Researcher: The target is a Cro/CI family transcriptional regulator from Alphaproteobacteria.

Target sequence: MRRRNMDLRLVVGANIRALREARGVPQDELAHVAEIHPTYLSGIENGKRNISLRVLERLAAALVVSEAELVRRKNQ

Starting antibody Fv, numbered sequentially along each chain: VH: QVQLVQSGAEVKKPGASVKVSCKASGYTFTYFYINWMRQAPGQGLEWMGWIKVAKGETTYADKFQGRVTFTLDTSISTAYMELSRLRSDDTAVYYCARALAVQQPLDYWGQGTLVTVSS VL: DVVMTQSPLSLPVTLGQPASISCRSSQSLLNEFGVDVLHWYLQKPGQSPQLLIYLVSKRSSGVPDRFSGSGSGTDFTLKISRVEAEDVGVYYCMQTLQDPYTFGQGTKLEIK

Folding the sequences together gives this model.
Amino acid sequence: MRRRNMDLRLVVGANIRALREARGVPQDELAHVAEIHPTYLSGIENGKRNISLRVLERLAAALVVSEAELVRRKNQ
Amino acid sequence: QVQLVQSGAEVKKPGASVKVSCKASGYTFTYFYINWMRQAPGQGLEWMGWIKVAKGETTYADKFQGRVTFTLDTSISTAYMELSRLRSDDTAVYYCARALAVQQPLDYWGQGTLVTVSS
Amino acid sequence: DVVMTQSPLSLPVTLGQPASISCRSSQSLLNEFGVDVLHWYLQKPGQSPQLLIYLVSKRSSGVPDRFSGSGSGTDFTLKISRVEAEDVGVYYCMQTLQDPYTFGQGTKLEIK
Repeated sequence: MRRRNMDLRLVVGANIRALREARGVPQDELAHVAEIHPTYLSGIENGKRNISLRVLERLAAALVVSEAELVRRKNQ
Repeated sequence: QVQLVQSGAEVKKPGASVKVSCKASGYTFTYFYINWMRQAPGQGLEWMGWIKVAKGETTYADKFQGRVTFTLDTSISTAYMELSRLRSDDTAVYYCARALAVQQPLDYWGQGTLVTVSS
Repeated sequence: DVVMTQSPLSLPVTLGQPASISCRSSQSLLNEFGVDVLHWYLQKPGQSPQLLIYLVSKRSSGVPDRFSGSGSGTDFTLKISRVEAEDVGVYYCMQTLQDPYTFGQGTKLEIK
């Protein structure tokens, strides 16, 4: 049985959170390194923001992953 | 604003130990790793290992395993590197530097601490 | 251990001319997420190293855009489009993909 595709904002938010937590990086420090406001990053991780490609690029660099990894849909 | 300030130069005899301090300011110390490097006179850079400040977890390069110890005093935002059983070829400038996480660059470095080991 | 090999080791350059430094790794520096984990540092005379470029091509804060980095896998390049007097020093590439972290031998850039 196939699952419905999640809203991409939720996919990106979940991927960022998972990668950040695996690295042991606090949310406010990731926001600092990515040069975005901590409240904005909180919204991103919760899937509440449409982010620009530049913000995506900065987050990918801060997490040491490709931008593709941040948008990648995970299997069940 | 971010600063790592190291202790002053040291002169030691072979067989002694040295402990270099690295005091951090301008950021949240517990959020970062501290890496240690050394540079022999006229030579390149050599990585000695890191300590994850939040958990005290350490990794030492195999070359230094058993002779180097990294410790912390988080109440004063300070990291320490102790190198024991010193030899003349341990003469070098020792550096601390921070990184946000593994695989991240060393973005801010201390000013260096010259340790001279003379027989 | 990942061996990092720089060339040239000595680089005399005329002011205002371009410079290029090669760094080769003995193993791929690509991590499991598709990023090459390679950085460049400059150590000016009498100073500690300073970060110039991280993750191959990203400039650190305050680094002029005449510095650029490129490459992938095992083959990386730092370029300076127009060398200035303040660029004198020793350039190091560094990998932080795996333990032990390793540096290239250094490239000493001098004005001739």

Modeller: All structures and binding effects here are computed predictions rather than laboratory measurements.

Researcher: With H: and L: marking the binder's heavy and light chains, and target residues unprefixed, is binding tighter or looser after H:A101->Y and H:Q103->Y?

Modeller: Neither, really, in the prediction. In CDR-H3, H:A101 grazes R23 and V25, and H:Q103 grazes V64. The tyrosines settle against R23 and V64 respectively, but the added contact brings no evident benefit, and neither is kept.

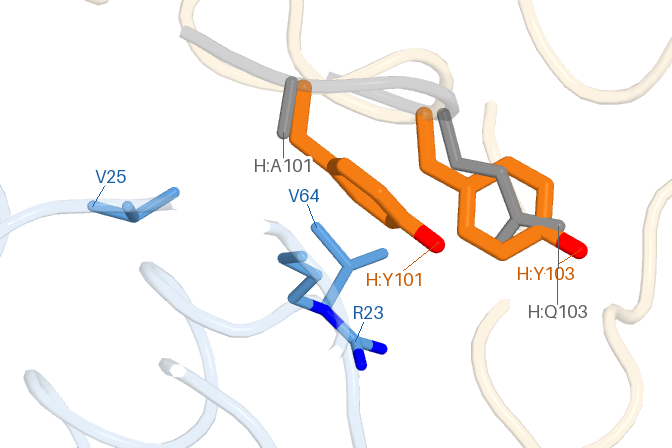
H:A101->Y and H:Q103->Y near R23, V25 and V64, with old side chains gray, new ones orange and target residues blue. The close-ups each come from a single predicted structure, whose polar contacts are dashed; the discussion ignores those that don't recur across predictions.

Researcher: If the working design acquires H:Y31->R and H:L100->H, which way would binding move?

Modeller: Probably nowhere; predicted binding stays flat. H:Y31 in CDR-H1 lies against P26 and E29, whereas arginine forms a salt bridge with D28. Histidine retains H:L100's contact with V33 but loses V25, and L:F33 loses E69. The new charge pair may offset the lost packing. The working design stands.

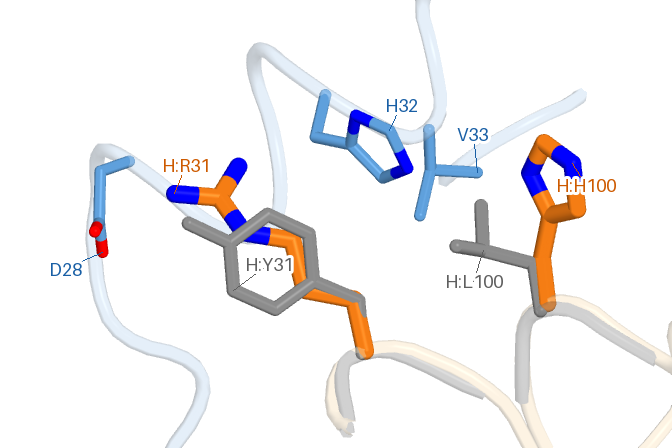
H:L100->H and H:Y31->R near target residues D28, H32 and V33, with the old binder laid onto the new pose.

Researcher: Is the variant with H:K52->E, H:Q103->Y and L:G34->Y a gain, a loss or neutral for binding?

Modeller: A predicted loss, so it is dropped. The original residues only brush R23, V64 and S66, respectively. The variant cannot be placed reliably on the target, so the contacts do not reveal which edit hurts.

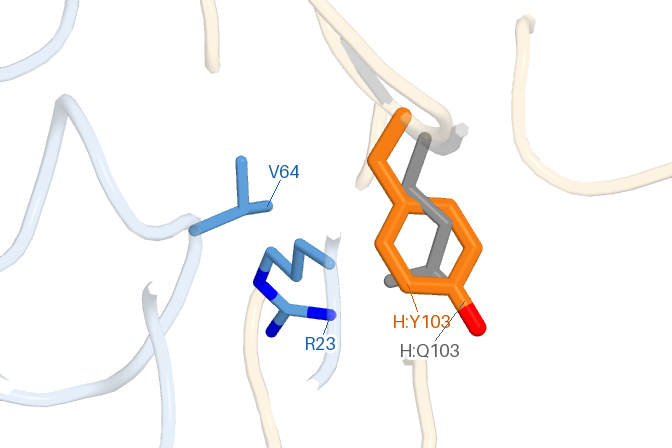
H:Q103->Y with target residues R23 and V64.

Researcher: Does the variant with H:Q103->G, H:Q104->A and L:S60->D retain less affinity than the working design?

Modeller: No, it is predicted to retain about the same. H:Q104 hydrogen-bonds to the A62 backbone and rests against V64, while alanine only skims V64. H:103 hardly meets V64 either way, and L:60 has no lasting contact. Both glutamines look dispensable, though these edits are not adopted.

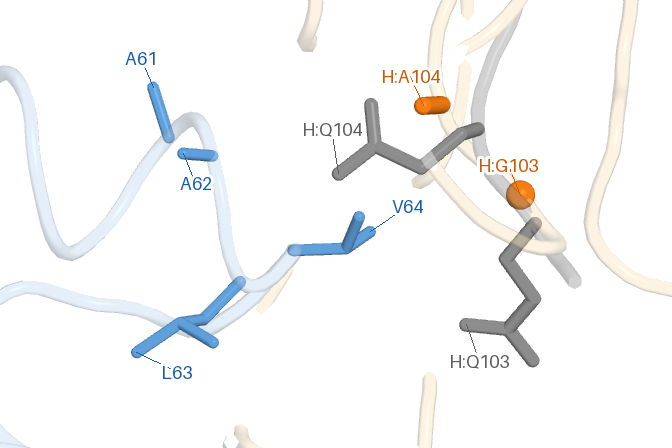
H:Q104->A and H:Q103->G beside target residues A61, A62, L63 and V64.

Researcher: Tighter or looser after H:T28->L and L:V35->K?

Modeller: Looser, by prediction, and both are discarded. H:T28 scarcely reaches E29, whereas L:V35 in CDR-L1 nestles against V64 and V65 in a target loop. A charged lysine plausibly suits those nonpolar valines poorly, but with paired edits and no dependable pose, that remains an inference.

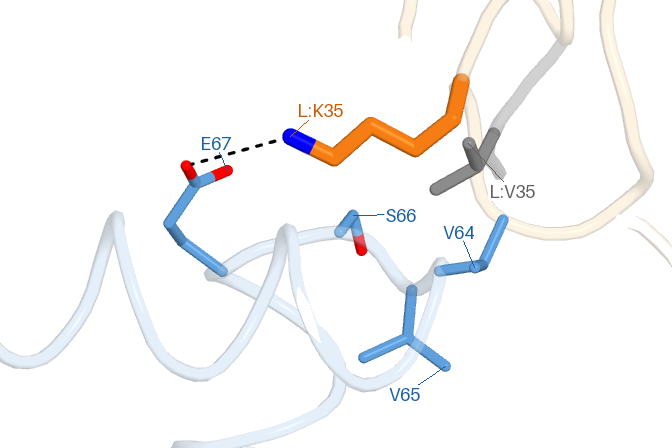
L:V35->K beside target residues V64, V65, S66 and E67.

Researcher: Suppose the working design acquires H:A101->I. Where would binding go?

Modeller: Upward, the prediction says. Where alanine only grazes R23 and V25, isoleucine packs against R23, L63 and V64. Its branched hydrocarbon probably fills a nonpolar space that alanine leaves open. Shape seems to matter too, since the larger tyrosine engages only R23. H:I101 enters the working design.

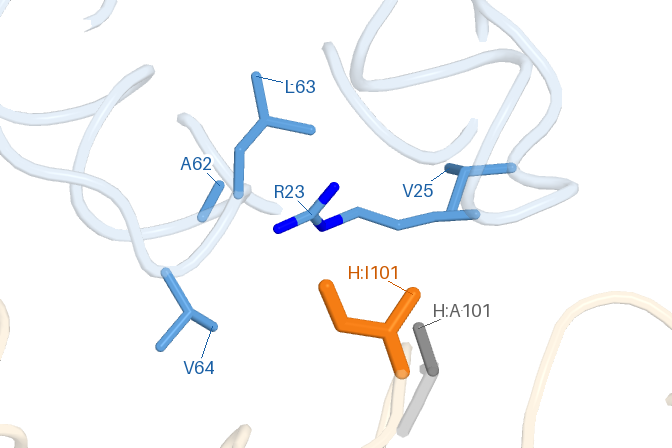
H:A101->I among target residues R23, V25, A62, L63 and V64.

Researcher: Label the variant with H:T28->V, L:F33->D and L:L55->H as gain, loss or neutral.

Modeller: A large predicted loss, with no trustworthy pose, so nothing is kept. L:F33 lies against L19, V65 and E69 while its backbone hydrogen-bonds with S66. L:L55 in CDR-L2 covers A61, and H:T28 is marginal. Making those light-chain residues polar probably spoils their packing, and aspartate may repel E69, but no edit is isolated.

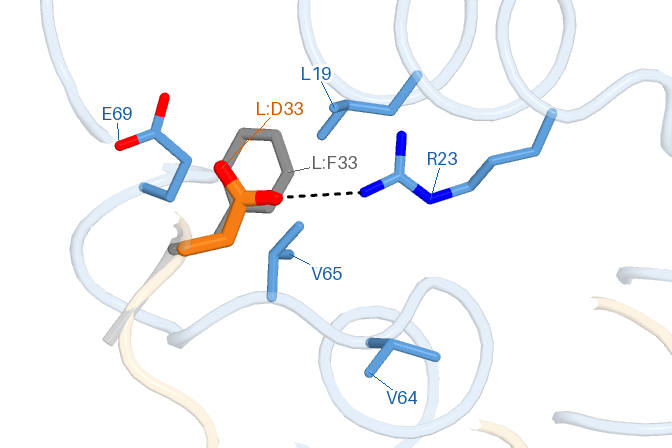
L:F33->D with target residues L19, R23, V64, V65 and E69.

Researcher: Does the variant with H:Y31->I, L:N31->I and L:K58->N hold less affinity than the working design?

Modeller: Yes, far less as modelled, and it is set aside. H:Y31 rests on P26 and E29, L:N31 hydrogen-bonds to the V64 backbone, and L:K58 meets A61 and forms a salt bridge with E57. The new pose is uncertain, but isoleucine's side chain cannot hydrogen-bond and asparagine lacks lysine's charge, so several losses may add up.

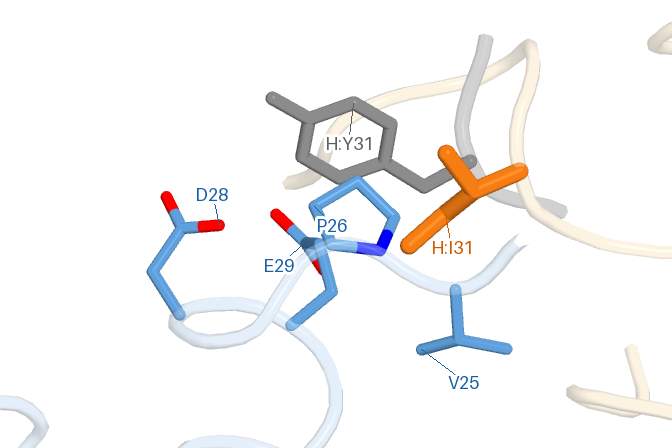
H:Y31->I near target residues V25, P26, D28 and E29.

Researcher: Tighter or looser after H:Q104->A alone?

Modeller: Neither, as computed, so the working design is unchanged. Alanine gives up hydrogen bonds to the A61 and A62 backbones and close packing with A62 and V64. Other contacts shift both ways: L:K58 gains a salt bridge with E67, for example, while H:L100 loses V25. Perhaps the glutamine's bonds only just repay the cost of displacing water.

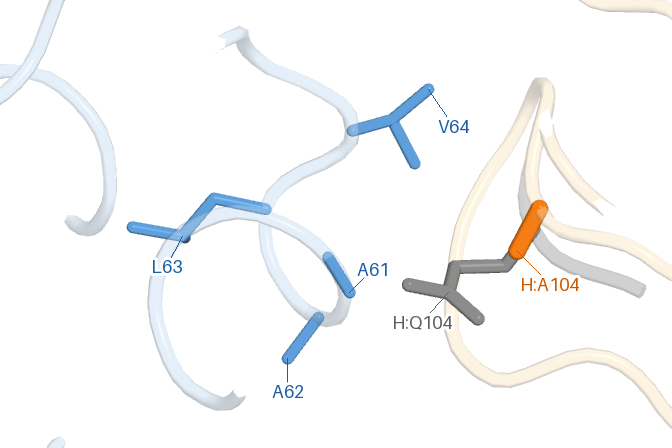
H:Q104->A beside target residues A61, A62, L63 and V64.

Researcher: If the working design takes on H:K52->E and H:I101->E, which direction would binding move?

Modeller: Sharply downward in the prediction, so both are rejected. H:K52 in CDR-H2 merely brushes R23, but H:I101 sits against R23, L63 and V64. Although glutamate might seem a natural partner for R23, no reliable pose emerges. Burying charge beside L63 and V64 is a plausible cost, though the H:52 edit may contribute.

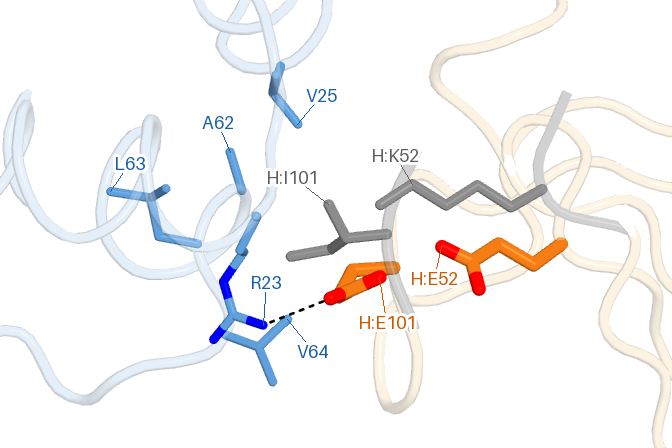
H:I101->E and H:K52->E with target residues R23, V25, A62, L63 and V64.

Researcher: Gain, loss or neutral for H:F32->Y with H:Q103->G?

Modeller: A predicted gain. Tyrosine preserves the ring's packing against E29 and adds a hydrogen bond to it, as suits a hydroxyl beside a carboxylate. Neighbouring H:Y31 picks up packing and a hydrogen bond with D28. Glycine gives up most of H:Q103's contact with V64. The new bonds are a likely explanation, but the edits' shares cannot be separated. Both carry forward.

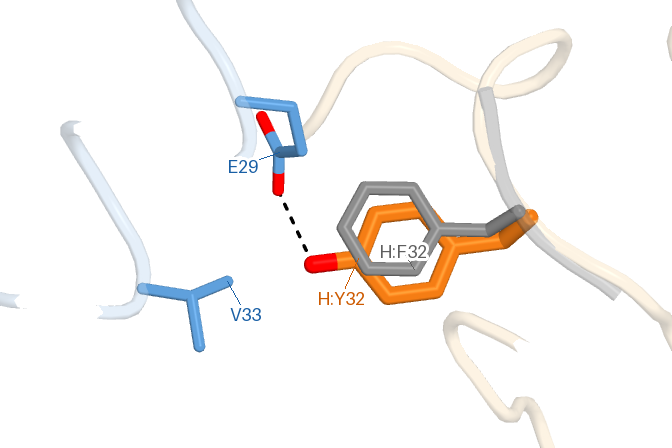
H:F32->Y beside target residues E29 and V33.

Researcher: Does the variant with H:I101->V, H:G103->V and L:V35->A retain less affinity than the working design?

Modeller: Yes, much less is expected, and it is not kept. Valine at H:101 only skims R23 and V25, losing isoleucine's fit against R23, L63 and V64. H:103 still grazes V64, and alanine at L:35 still meets V64 and V65. New contacts, L:V37 with V64 and L:K58 with E67, do not compensate. The shortened H:101 is the main suspect, though it is not changed alone.

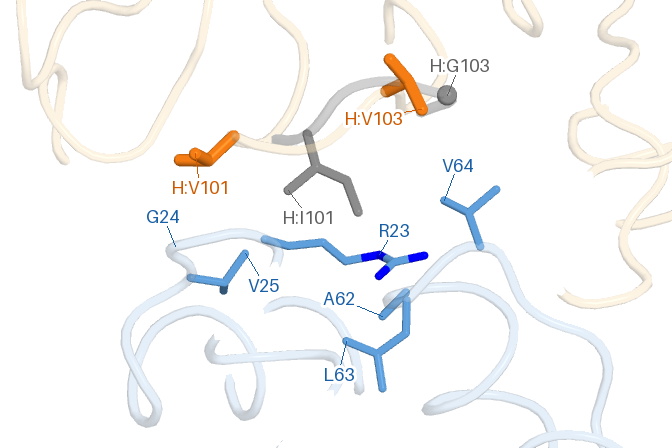
H:I101->V and H:G103->V with target residues R23, G24, V25, A62, L63 and V64.

Researcher: Tighter or looser after H:K52->N, H:Q104->A and L:F33->Y?

Modeller: Tighter, by prediction, and all three join the working design. Tyrosine keeps phenylalanine's contacts with L19, V65 and E69 and the backbone's bonds to S66. H:52 has no persistent contact before or after, and alanine again sheds H:Q104's hydrogen bonds. L:V35 shifts from V64 to S66 as L:V37 takes up V64. These contacts do not clearly explain the gain.

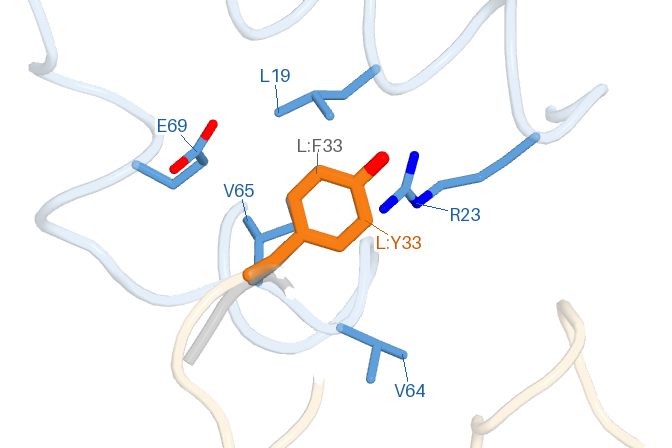
L:F33->Y with target residues L19, R23, V64, V65 and E69.

Researcher: Were the working design to acquire L:L55->V, where would binding move?

Modeller: Far downward, as modelled, so leucine stays. Valine still meets A61, while L:Y54 gains contact with A61 and L:V35 regains V64. The contacts leave so large a drop unexplained; leucine's longer reach may simply fit this helix better.

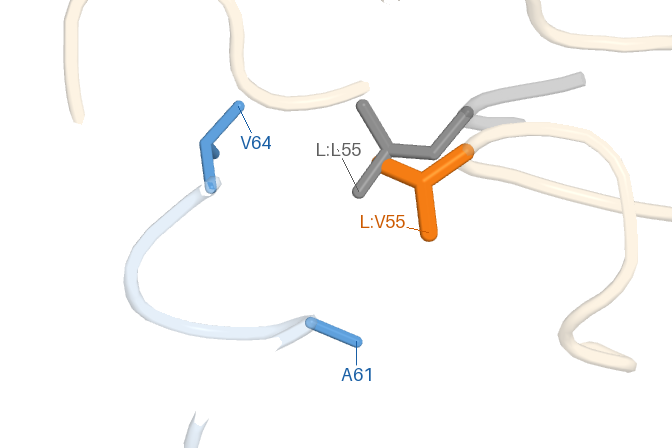
L:L55->V near target residues A61 and V64.

Researcher: How would you label H:Y31->K, H:A104->K and L:Y33->K together: gain, loss or neutral?

Modeller: A large predicted loss, with no credible pose, and none is retained. The edits remove H:Y31's ring from P26, D28 and E29 and L:Y33's from L19, V65 and E69, and put a charge where H:A104 brushes V64. Nearby acidic residues apparently cannot make up for that, though the blame cannot be apportioned.

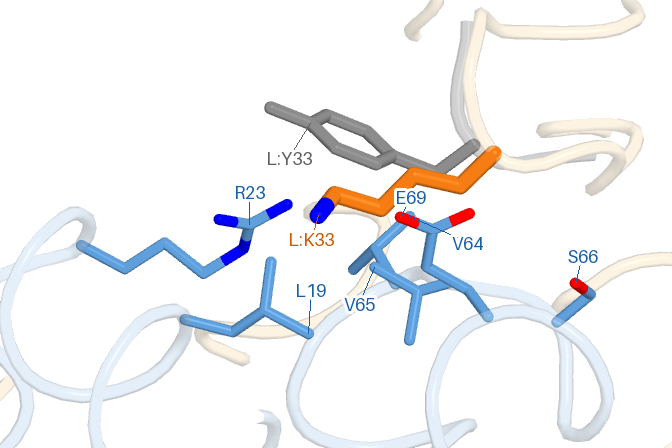
L:Y33->K with target residues L19, R23, V64, V65, S66 and E69, the variant laid onto the earlier design's pose.

Researcher: Which design comes out best overall?

Modeller: The one carrying H:F32->Y, H:K52->N, H:A101->I, H:Q103->G, H:Q104->A and L:F33->Y. It is predicted to bind far better than the start, with a confidently modelled interface.

Its sequence: VH: QVQLVQSGAEVKKPGASVKVSCKASGYTFTYYYINWMRQAPGQGLEWMGWINVAKGETTYADKFQGRVTFTLDTSISTAYMELSRLRSDDTAVYYCARALIVGAPLDYWGQGTLVTVSS VL: DVVMTQSPLSLPVTLGQPASISCRSSQSLLNEYGVDVLHWYLQKPGQSPQLLIYLVSKRSSGVPDRFSGSGSGTDFTLKISRVEAEDVGVYYCMQTLQDPYTFGQGTKLEIK

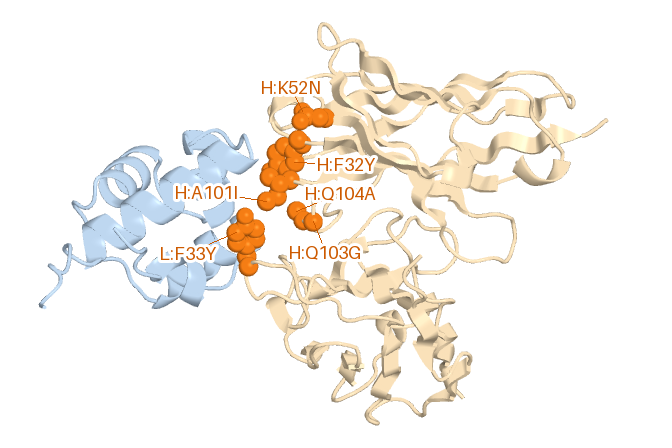
The whole final complex, with the target pale blue, the binder pale orange and side chains differing from the start as orange spheres.

Researcher: What does this target want from a binder?

Modeller: The predictions favor closely fitted nonpolar side chains along A61 to V65. The clearest evidence is for isoleucine at H:101, against R23, L63 and V64, and leucine at L:55, against A61. Combined edits also support tyrosines at H:31 and H:32, bonding to D28 and E29, and an aromatic ring at L:33 against L19, V65 and E69. Around these, valines at L:35 and L:37 line the V64 to S66 loop, H:L100 covers V25, L:N31 bonds to the V64 backbone, and L:K58 pairs with E57. H:103 and H:104 can be small.

The predictions disfavor shortening L:55 to valine. Less certainly, because other edits come with them, they also disfavor valine at H:101 and charged side chains at H:101, L:33 or L:35, even with an opposite charge nearby.